Substitutions in a nanobody against a Shewanella acetyltransferase-like protein

The starting design was a 122-residue nanobody (VHH), modelled against an acetyltransferase-like protein from Shewanella, or possibly one domain of it. Nothing here was measured: every structure and every effect is a prediction.

Target sequence: MLTESSCDLSPHPVLTLRVIQQNEKQTMTQETILHQADQQRFVLSIAGHDAVLEYQRQGDKVDFVRTFVPDPLRGQGVAGRLVRHGLEWAKSQQLAISASCWYVQKFL

Starting nanobody: QVQLQESGGGSVQAGGSLTLSCAASGYTSGIFRMGWFRQAPGKENEGVAAILTIIGRTTYADSVKGRFTISRDNAKDTVYLRMNSLKPEDTAIYYCASEEELDDYGGSQRYWGQGTQVTVSS

The two are predicted to dock like this:
Amino acid sequence: MLTESSCDLSPHPVLTLRVIQQNEKQTMTQETILHQADQQRFVLSIAGHDAVLEYQRQGDKVDFVRTFVPDPLRGQGVAGRLVRHGLEWAKSQQLAISASCWYVQKFL
Amino acid sequence: QVQLQESGGGSVQAGGSLTLSCAASGYTSGIFRMGWFRQAPGKENEGVAAILTIIGRTTYADSVKGRFTISRDNAKDTVYLRMNSLKPEDTAIYYCASEEELDDYGGSQRYWGQGTQVTVSS
Repeated sequence: MLTESSCDLSPHPVLTLRVIQQNEKQTMTQETILHQADQQRFVLSIAGHDAVLEYQRQGDKVDFVRTFVPDPLRGQGVAGRLVRHGLEWAKSQQLAISASCWYVQKFL
Repeated sequence: QVQLQESGGGSVQAGGSLTLSCAASGYTSGIFRMGWFRQAPGKENEGVAAILTIIGRTTYADSVKGRFTISRDNAKDTVYLRMNSLKPEDTAIYYCASEEELDDYGGSQRYWGQGTQVTVSS
């Protein structure tokens, strides 16, 4: 099925993954996800870089529209952490969940 | 080390019921999906049932819909397969499978249990 292009994640590994990202991965998994509800997003900041999960809520419905992980944070499982957090929040709010973002759609 | 331990297999007469369980341990990230596959003698592996761990969506093979139910214990990393109205054609080795949290590229590692035998006699 065609995935929507509104998602900023690449389905393929980036070339620099093996060298730099693995060394940093072990030391940076401790940061806390912030929910910025007034901006309709969840943010995880690690070492000065921000990864985000954006959504659009209308009443009892929520659509997850964008998952973005900057290159320095790729390969550390950051996208999955963000999406898990966002979906658990949406469940706790009893929202009807949809996703325009192909990455989030895999969880649905 | 991720490990999956199945239990609950055995022999039952057609029309009977069994419940399989699978306990997951040893993962360092979350579990994305858990489920069951089966392999009957001389046949290929067949997906039987699966559950997405966050939203709880379940899927079933057409051959088991209405007879089998997959569920997950929210407090434990354990899934169950309740099998009702068993038929001889359900005879197979049943394998638990789990997929760890998706990586940043949409991929996941799948892990397998050792399998548990279910035998349904007429």

Numbering runs sequentially along each chain, without an antibody scheme. In CDR1, Phe32 rested on the target's Lys106 and Phe107. In CDR2, Leu52, Ile55 and Arg57 gathered around the target's terminal Leu108, while Ile54 lay against the helix carrying Arg84 and Leu87. In CDR3, Glu101 formed a salt bridge with target Arg84, Leu102 and Asp103 met target Tyr103, and Asp104 hydrogen-bonded to the target backbone from Gly75 to Ala79. Each variant was built on, and compared with, the best design so far, called the working design.

1. I54Y/E101L ranked far lower. No reliable pose emerged, so the new contacts are unknown. A larger ring may have crowded Ile54's place on the target helix, and leucine could not keep Glu101's salt bridge to target Arg84, but the two effects cannot be separated.

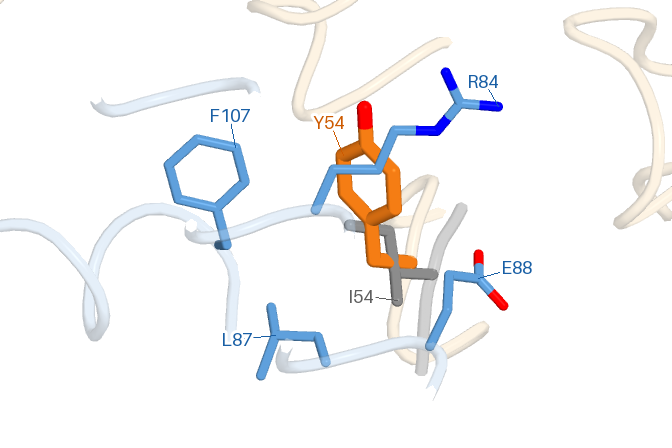
I54Y near target Arg84, Leu87, Glu88 and Phe107, with the old side chain gray, the new one orange and target residues blue. The close-ups each come from a single predicted structure, whose polar contacts are dashed; the text counts only contacts that most of the models share.

2. With L102Y, predicted affinity fell. Leucine had nestled against the target's Tyr103, Lys106 and Phe107, whereas tyrosine found no lasting contact, perhaps being too bulky. Neighbouring Glu101 also switched its salt bridge from target Arg84 to Lys106.

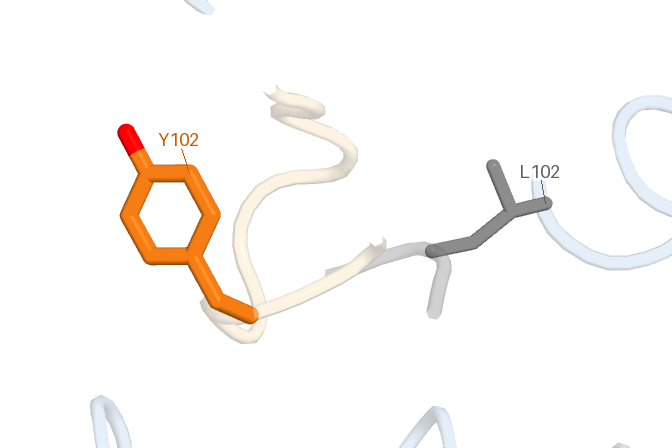
L102Y, with the old binder overlaid on the new pose and no target residue near enough to draw.

3. D103Y was expected to hurt. The aspartate's backbone hydrogen bond to the target's Tyr103 gave way to ring packing on target Gly75. Binder Glu101 lost its bridge to target Arg84 and Leu102 lost a backbone hydrogen bond, suggesting that this CDR3 accommodated the ring poorly.

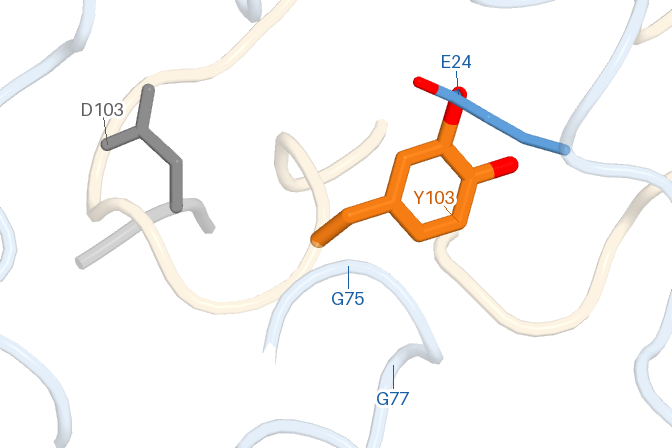
D103Y with target Glu24, Gly75 and Gly77, the old binder overlaid on the new pose.

4. Predicted binding was weaker for L52I/R57K. The branched isoleucine packed on target Phe107 instead of Leu108, while lysine kept arginine's hydrogen bond to the Leu108 backbone. Other contacts came and went without clearly explaining the decline.

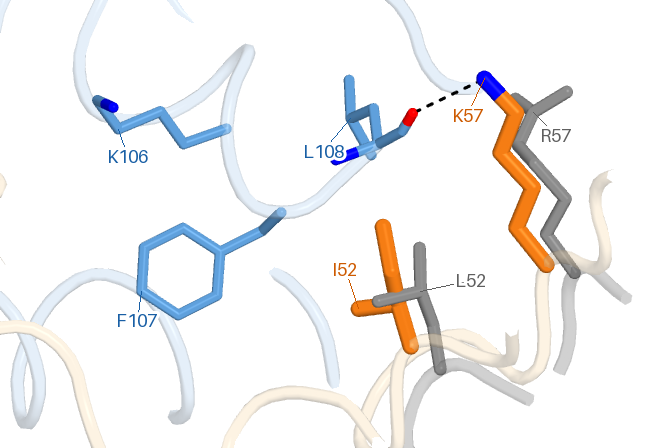
L52I/R57K beside target Lys106, Phe107 and Leu108.

5. G106P ranked lower. Glycine had only grazed the target. Proline reached target Pro11 and made a backbone hydrogen bond to Lys106, but the pose moved and binder Glu101 lost its bridge to target Arg84. Stiffening CDR3 probably cost more than the new contacts returned.

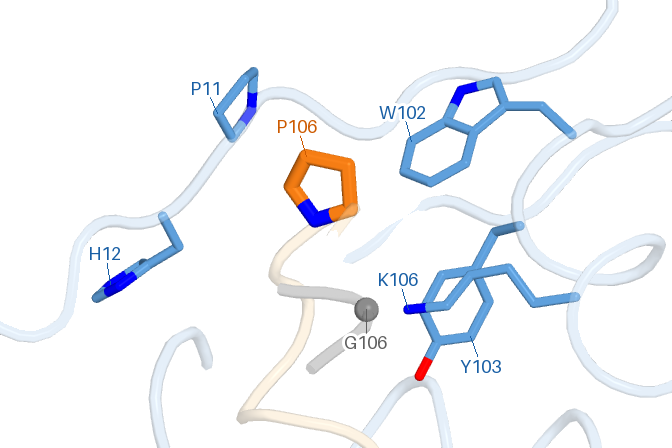
G106P near target Pro11, His12, Trp102, Tyr103 and Lys106.

6. Predicted affinity rose with E101D/D104E. The shorter acid at 101 left target Arg84 to sit against Tyr103, Lys106 and Phe107, hydrogen-bonding to the tyrosine and forming a salt bridge with the lysine. Binder Leu102 gave up much of its contact there. The longer acid at 104 kept a hydrogen bond to target Gly75, lost those further along that loop, and packed on Leu9, Arg74 and Ala79. The pair shared the credit, and this became the working design.

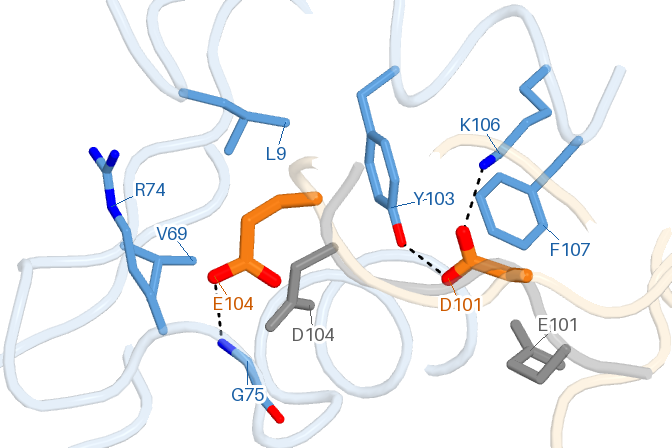
E101D/D104E among target Leu9, Val69, Arg74, Gly75, Tyr103, Lys106 and Phe107.

7. R33T was expected to hurt badly. No dependable pose was found, although Arg33 had held no stable contact with the target. The contacts leave this unexplained, but the arginine may have supported the nanobody's own loops.

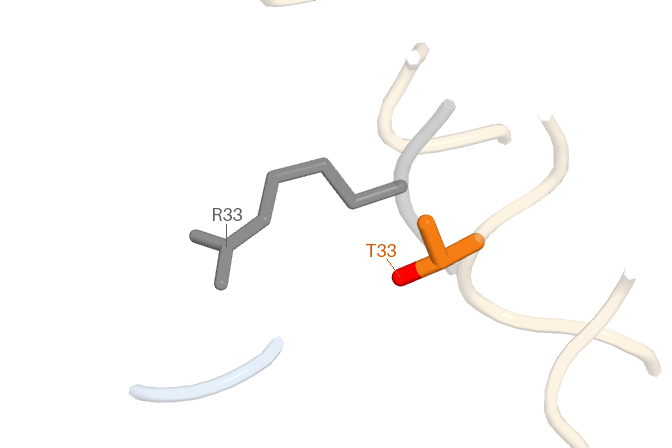
R33T, with no target residue within drawing range.

8. S29Y left predicted affinity about level. A backbone hydrogen bond to target Arg84 was exchanged for packing on Gly77, apparently an even trade. Ser29 stayed.

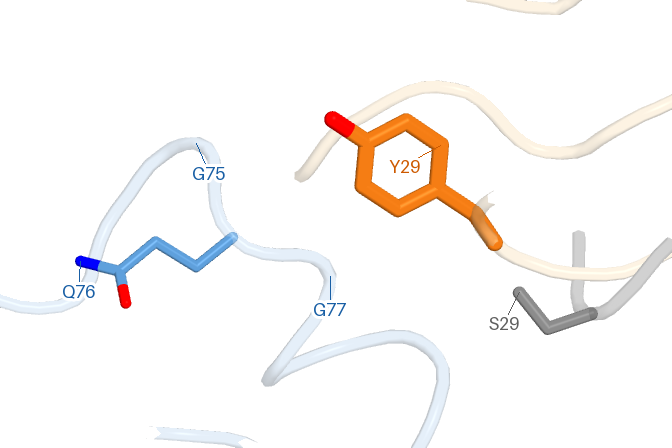
S29Y with target Gly75, Gln76 and Gly77, the old binder overlaid on the new pose.

9. Predicted affinity dropped sharply with D101T. Threonine still touched the target's Tyr103 but lost the hydrogen bond to it, the packing on Lys106 and Phe107, and the salt bridge. As a lone substitution, this pointed to the value of a carboxylate beside that lysine.

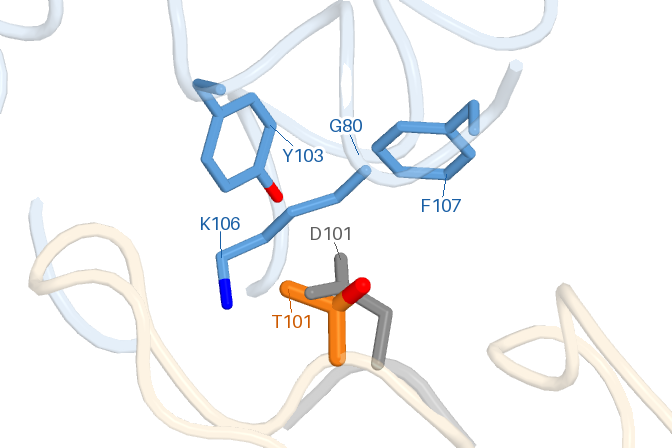
D101T near target Gly80, Tyr103, Lys106 and Phe107.

10. D101E/S108T gave weaker predicted binding. Glutamate retained the hydrogen bond to target Tyr103 but not the bridge to Lys106, while binder position 108 only brushed that lysine with either side chain. The acid's extra length is the likelier cause, though it was not isolated.

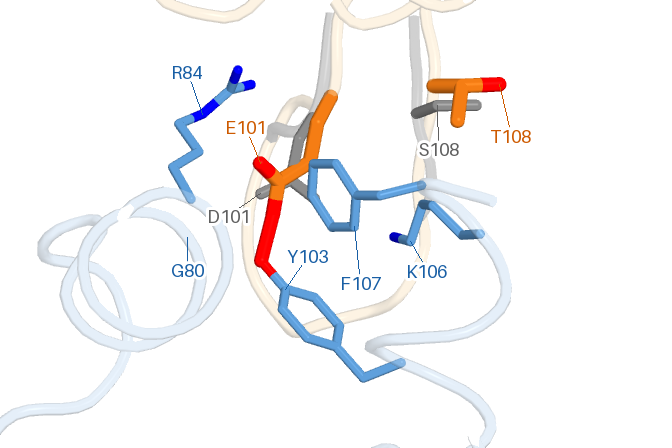
D101E/S108T with target Gly80, Arg84, Tyr103, Lys106 and Phe107.

11. Y27H ranked about the same. Neither ring engaged the target consistently, as fits a CDR1 position outside the main interface, and the substitution was not kept.

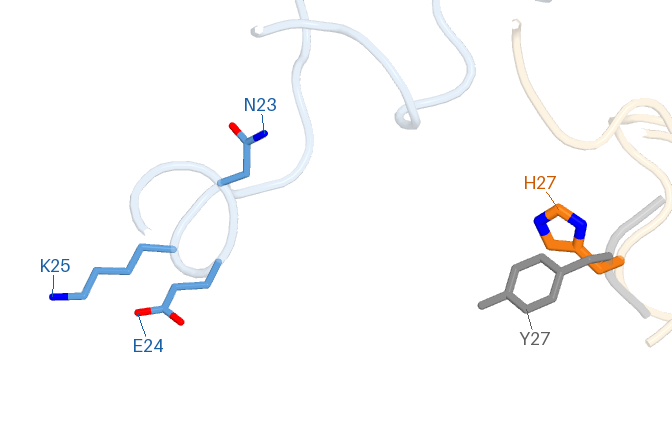
Y27H near target Asn23, Glu24 and Lys25.

12. Predicted affinity decreased steeply for Y27N/I54D. Position 27 still made no regular contact. Asp54 gained a salt bridge to target Arg84 but gave up isoleucine's packing on Leu87 and Glu88 and its backbone hydrogen bond to Lys91. Placing a charge on a partly nonpolar patch, near another acid, probably did the damage, although Asn27 may have contributed.

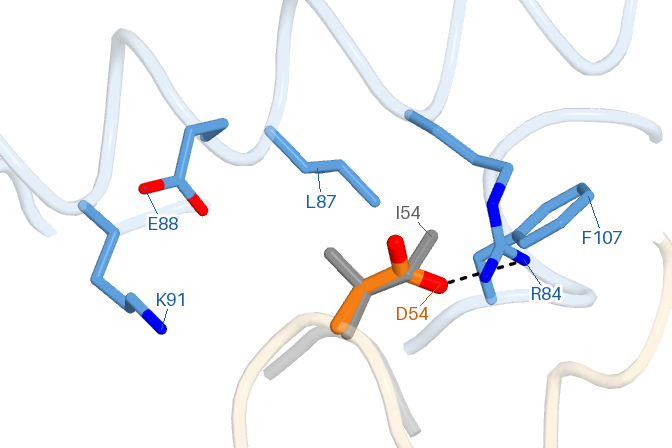
I54D against target Arg84, Leu87, Glu88, Lys91 and Phe107.

13. L52S was expected to help. Leucine's packing on target Leu108 was replaced by a hydrogen bond to the Phe107 backbone. Binder Arg33 now bonded to the backbone of target Lys106, and Arg57 moved from the backbone of Leu108 to that of Ile97. A small polar side chain seemingly let the target's tail settle among hydrogen-bonding partners. Ser52 joined the working design.

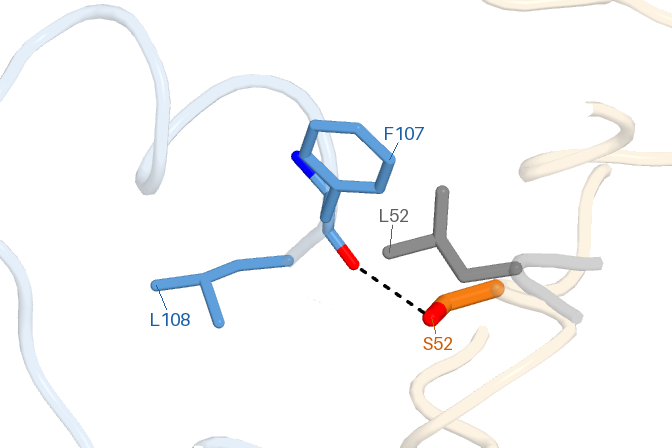
L52S beside target Phe107 and Leu108.

14. F32Y/D101R ranked much lower. The variant yielded no trustworthy pose. Arginine would put a positive charge where Asp101 had paired with target Lys106, and tyrosine would add a hydroxyl where Phe32 lay on Lys106 and Phe107. Either could have disrupted the site.

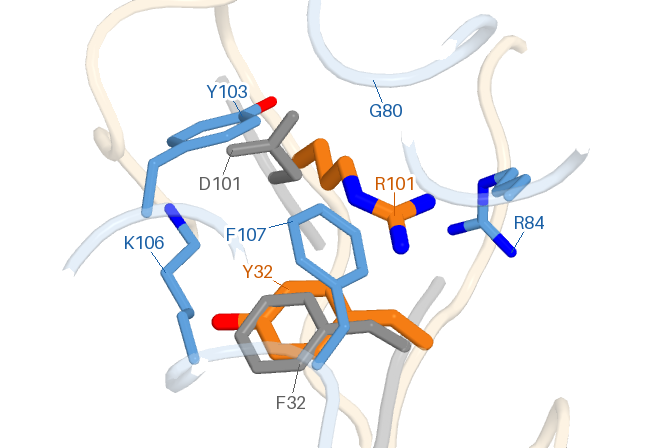
F32Y/D101R overlaid on the earlier design's pose, with target Gly80, Arg84, Tyr103, Lys106 and Phe107.

15. Predicted affinity increased with I55L. Isoleucine had touched only target Leu108, whereas leucine also reached Lys91 and Ile97. Branching farther from the backbone apparently filled this nonpolar corner better, even though binder Ser52 and Ile54 lost contacts with target Phe107. Leu55 was carried forward.

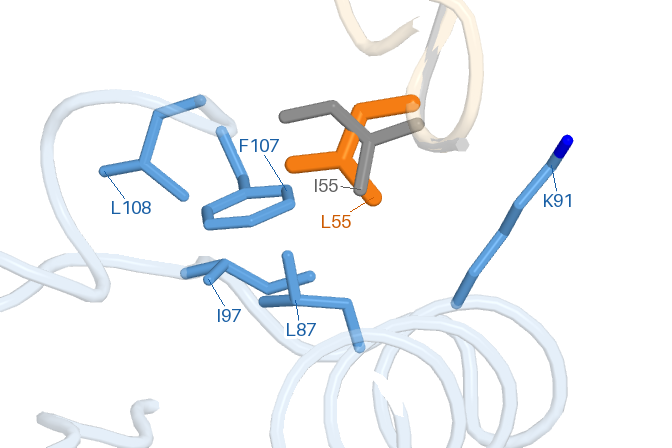
I55L among target Leu87, Lys91, Ile97, Phe107 and Leu108.

16. With G107E, predicted binding weakened. Glycine's backbone had hydrogen-bonded to target Lys106, and glutamate held no contact at all, despite the nearby positive charge. Binder Asp101 lost its hydrogen bond to target Tyr103 and bridged to Arg84, which Ser29 and Gly30 released. The loop may have depended on glycine's flexibility.

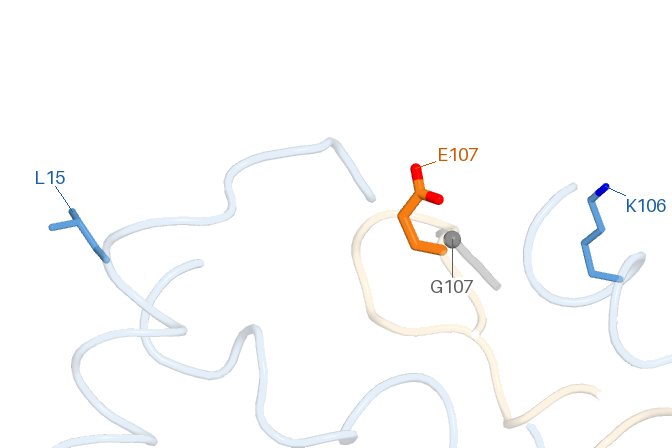
G107E near target Leu15 and Lys106.

17. Y27T/D103Y made little difference to predicted affinity and was not adopted. Position 27 remained uninvolved. Asp103 had by now been hydrogen-bonding to the target backbone from Gly75 to Gly77; tyrosine packed on that stretch instead, while binder Glu104 gained bonds to the backbone of target Val78 and Ala79. That compensation may explain why the ring was tolerated here, unlike in variant 3.

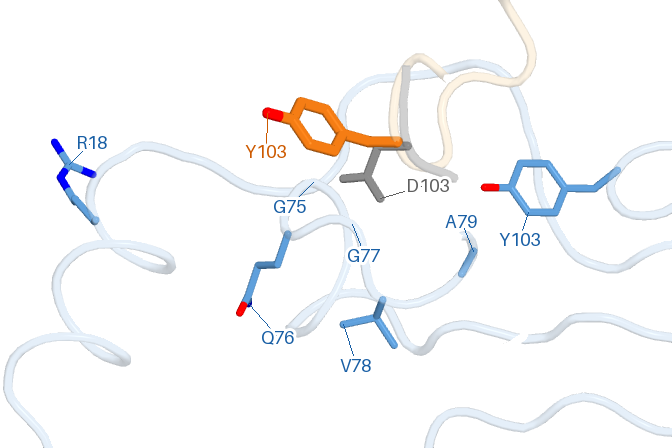
D103Y with target Arg18, Gly75 through Ala79, and Tyr103.

18. G30E/E104H ranked roughly level, so the working design stood. Position 30 kept its hydrogen bond to target Arg84, which used only the binder's backbone. Histidine lost Glu104's packing on target Leu9, Val69 and Arg74 and merely skimmed Gly75. Binder Asp103 added hydrogen bonds to the target backbone from Val78 to Gly80, perhaps making up the loss.

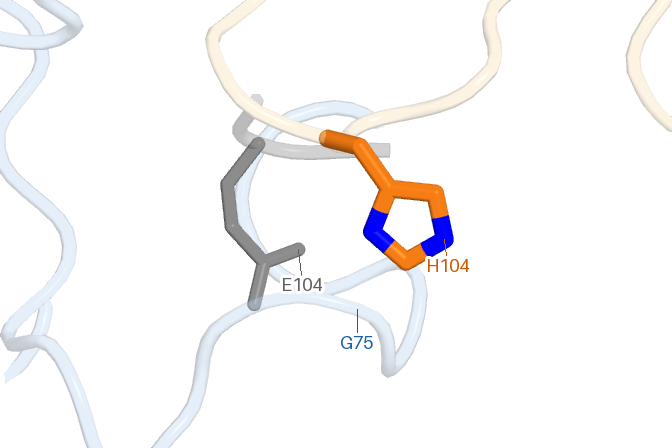
E104H near target Gly75, with the old binder overlaid on the new pose.

19. Predicted binding was essentially unchanged by T53V/S108A, which was not retained. Thr53 and Ser108 had made only glancing contact with target Arg84 and Lys106, respectively, and their replacements made nothing lasting. Both hydroxyls appeared dispensable.

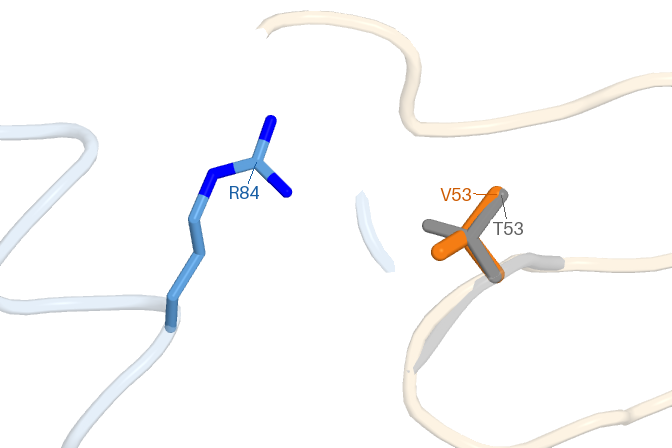
T53V near target Arg84.

The best design overall came from variant 15. It carried L52S/I55L/E101D/D104E, ranked far higher than the start, and had a confidently predicted interface.

Final nanobody: QVQLQESGGGSVQAGGSLTLSCAASGYTSGIFRMGWFRQAPGKENEGVAAISTILGRTTYADSVKGRFTISRDNAKDTVYLRMNSLKPEDTAIYYCASEEDLDEYGGSQRYWGQGTQVTVSS

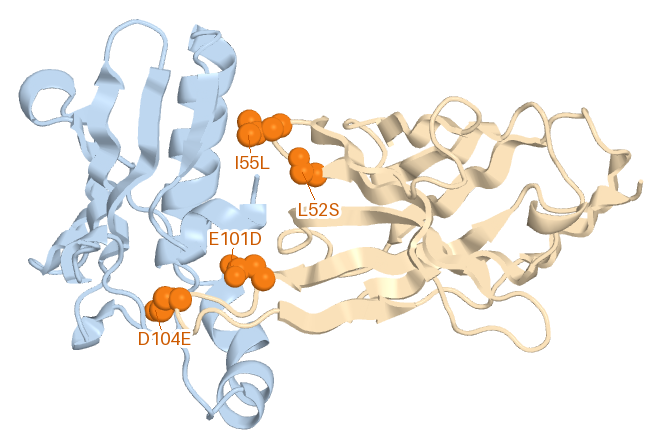
The whole final complex, with the target pale blue, the binder pale orange and the side chains that differ from the start as orange spheres.

For this target, the predictions favored a short acid at binder position 101, set against target Tyr103, Lys106 and Phe107, with Phe32 packing alongside. In CDR2 they favored a small hydrogen-bonding residue at 52, by the backbone of the target's tail, and aliphatic side chains at 54 and 55: isoleucine on target Arg84, Leu87 and Glu88, and leucine on Lys91, Ile97 and Leu108. Binder Arg33 and Arg57 bonded to target backbone, and the backbone of binder residues 29 to 31 held target Arg84. The target's loop around Gly75 suited acids at binder 103 and 104, though either could be replaced in later variants where the other gained hydrogen bonds.

The predictions argued against losing the acid at binder 101, replacing Arg33 with threonine, putting tyrosine at 102, or exchanging the glycines at 106 and 107 for proline and glutamate, respectively. Charge or bulk at 54 also looked unfavorable, though both were tried only alongside other substitutions. Binder positions 27, 29, 30, 53 and 108 each tolerated a change without offering a predicted gain.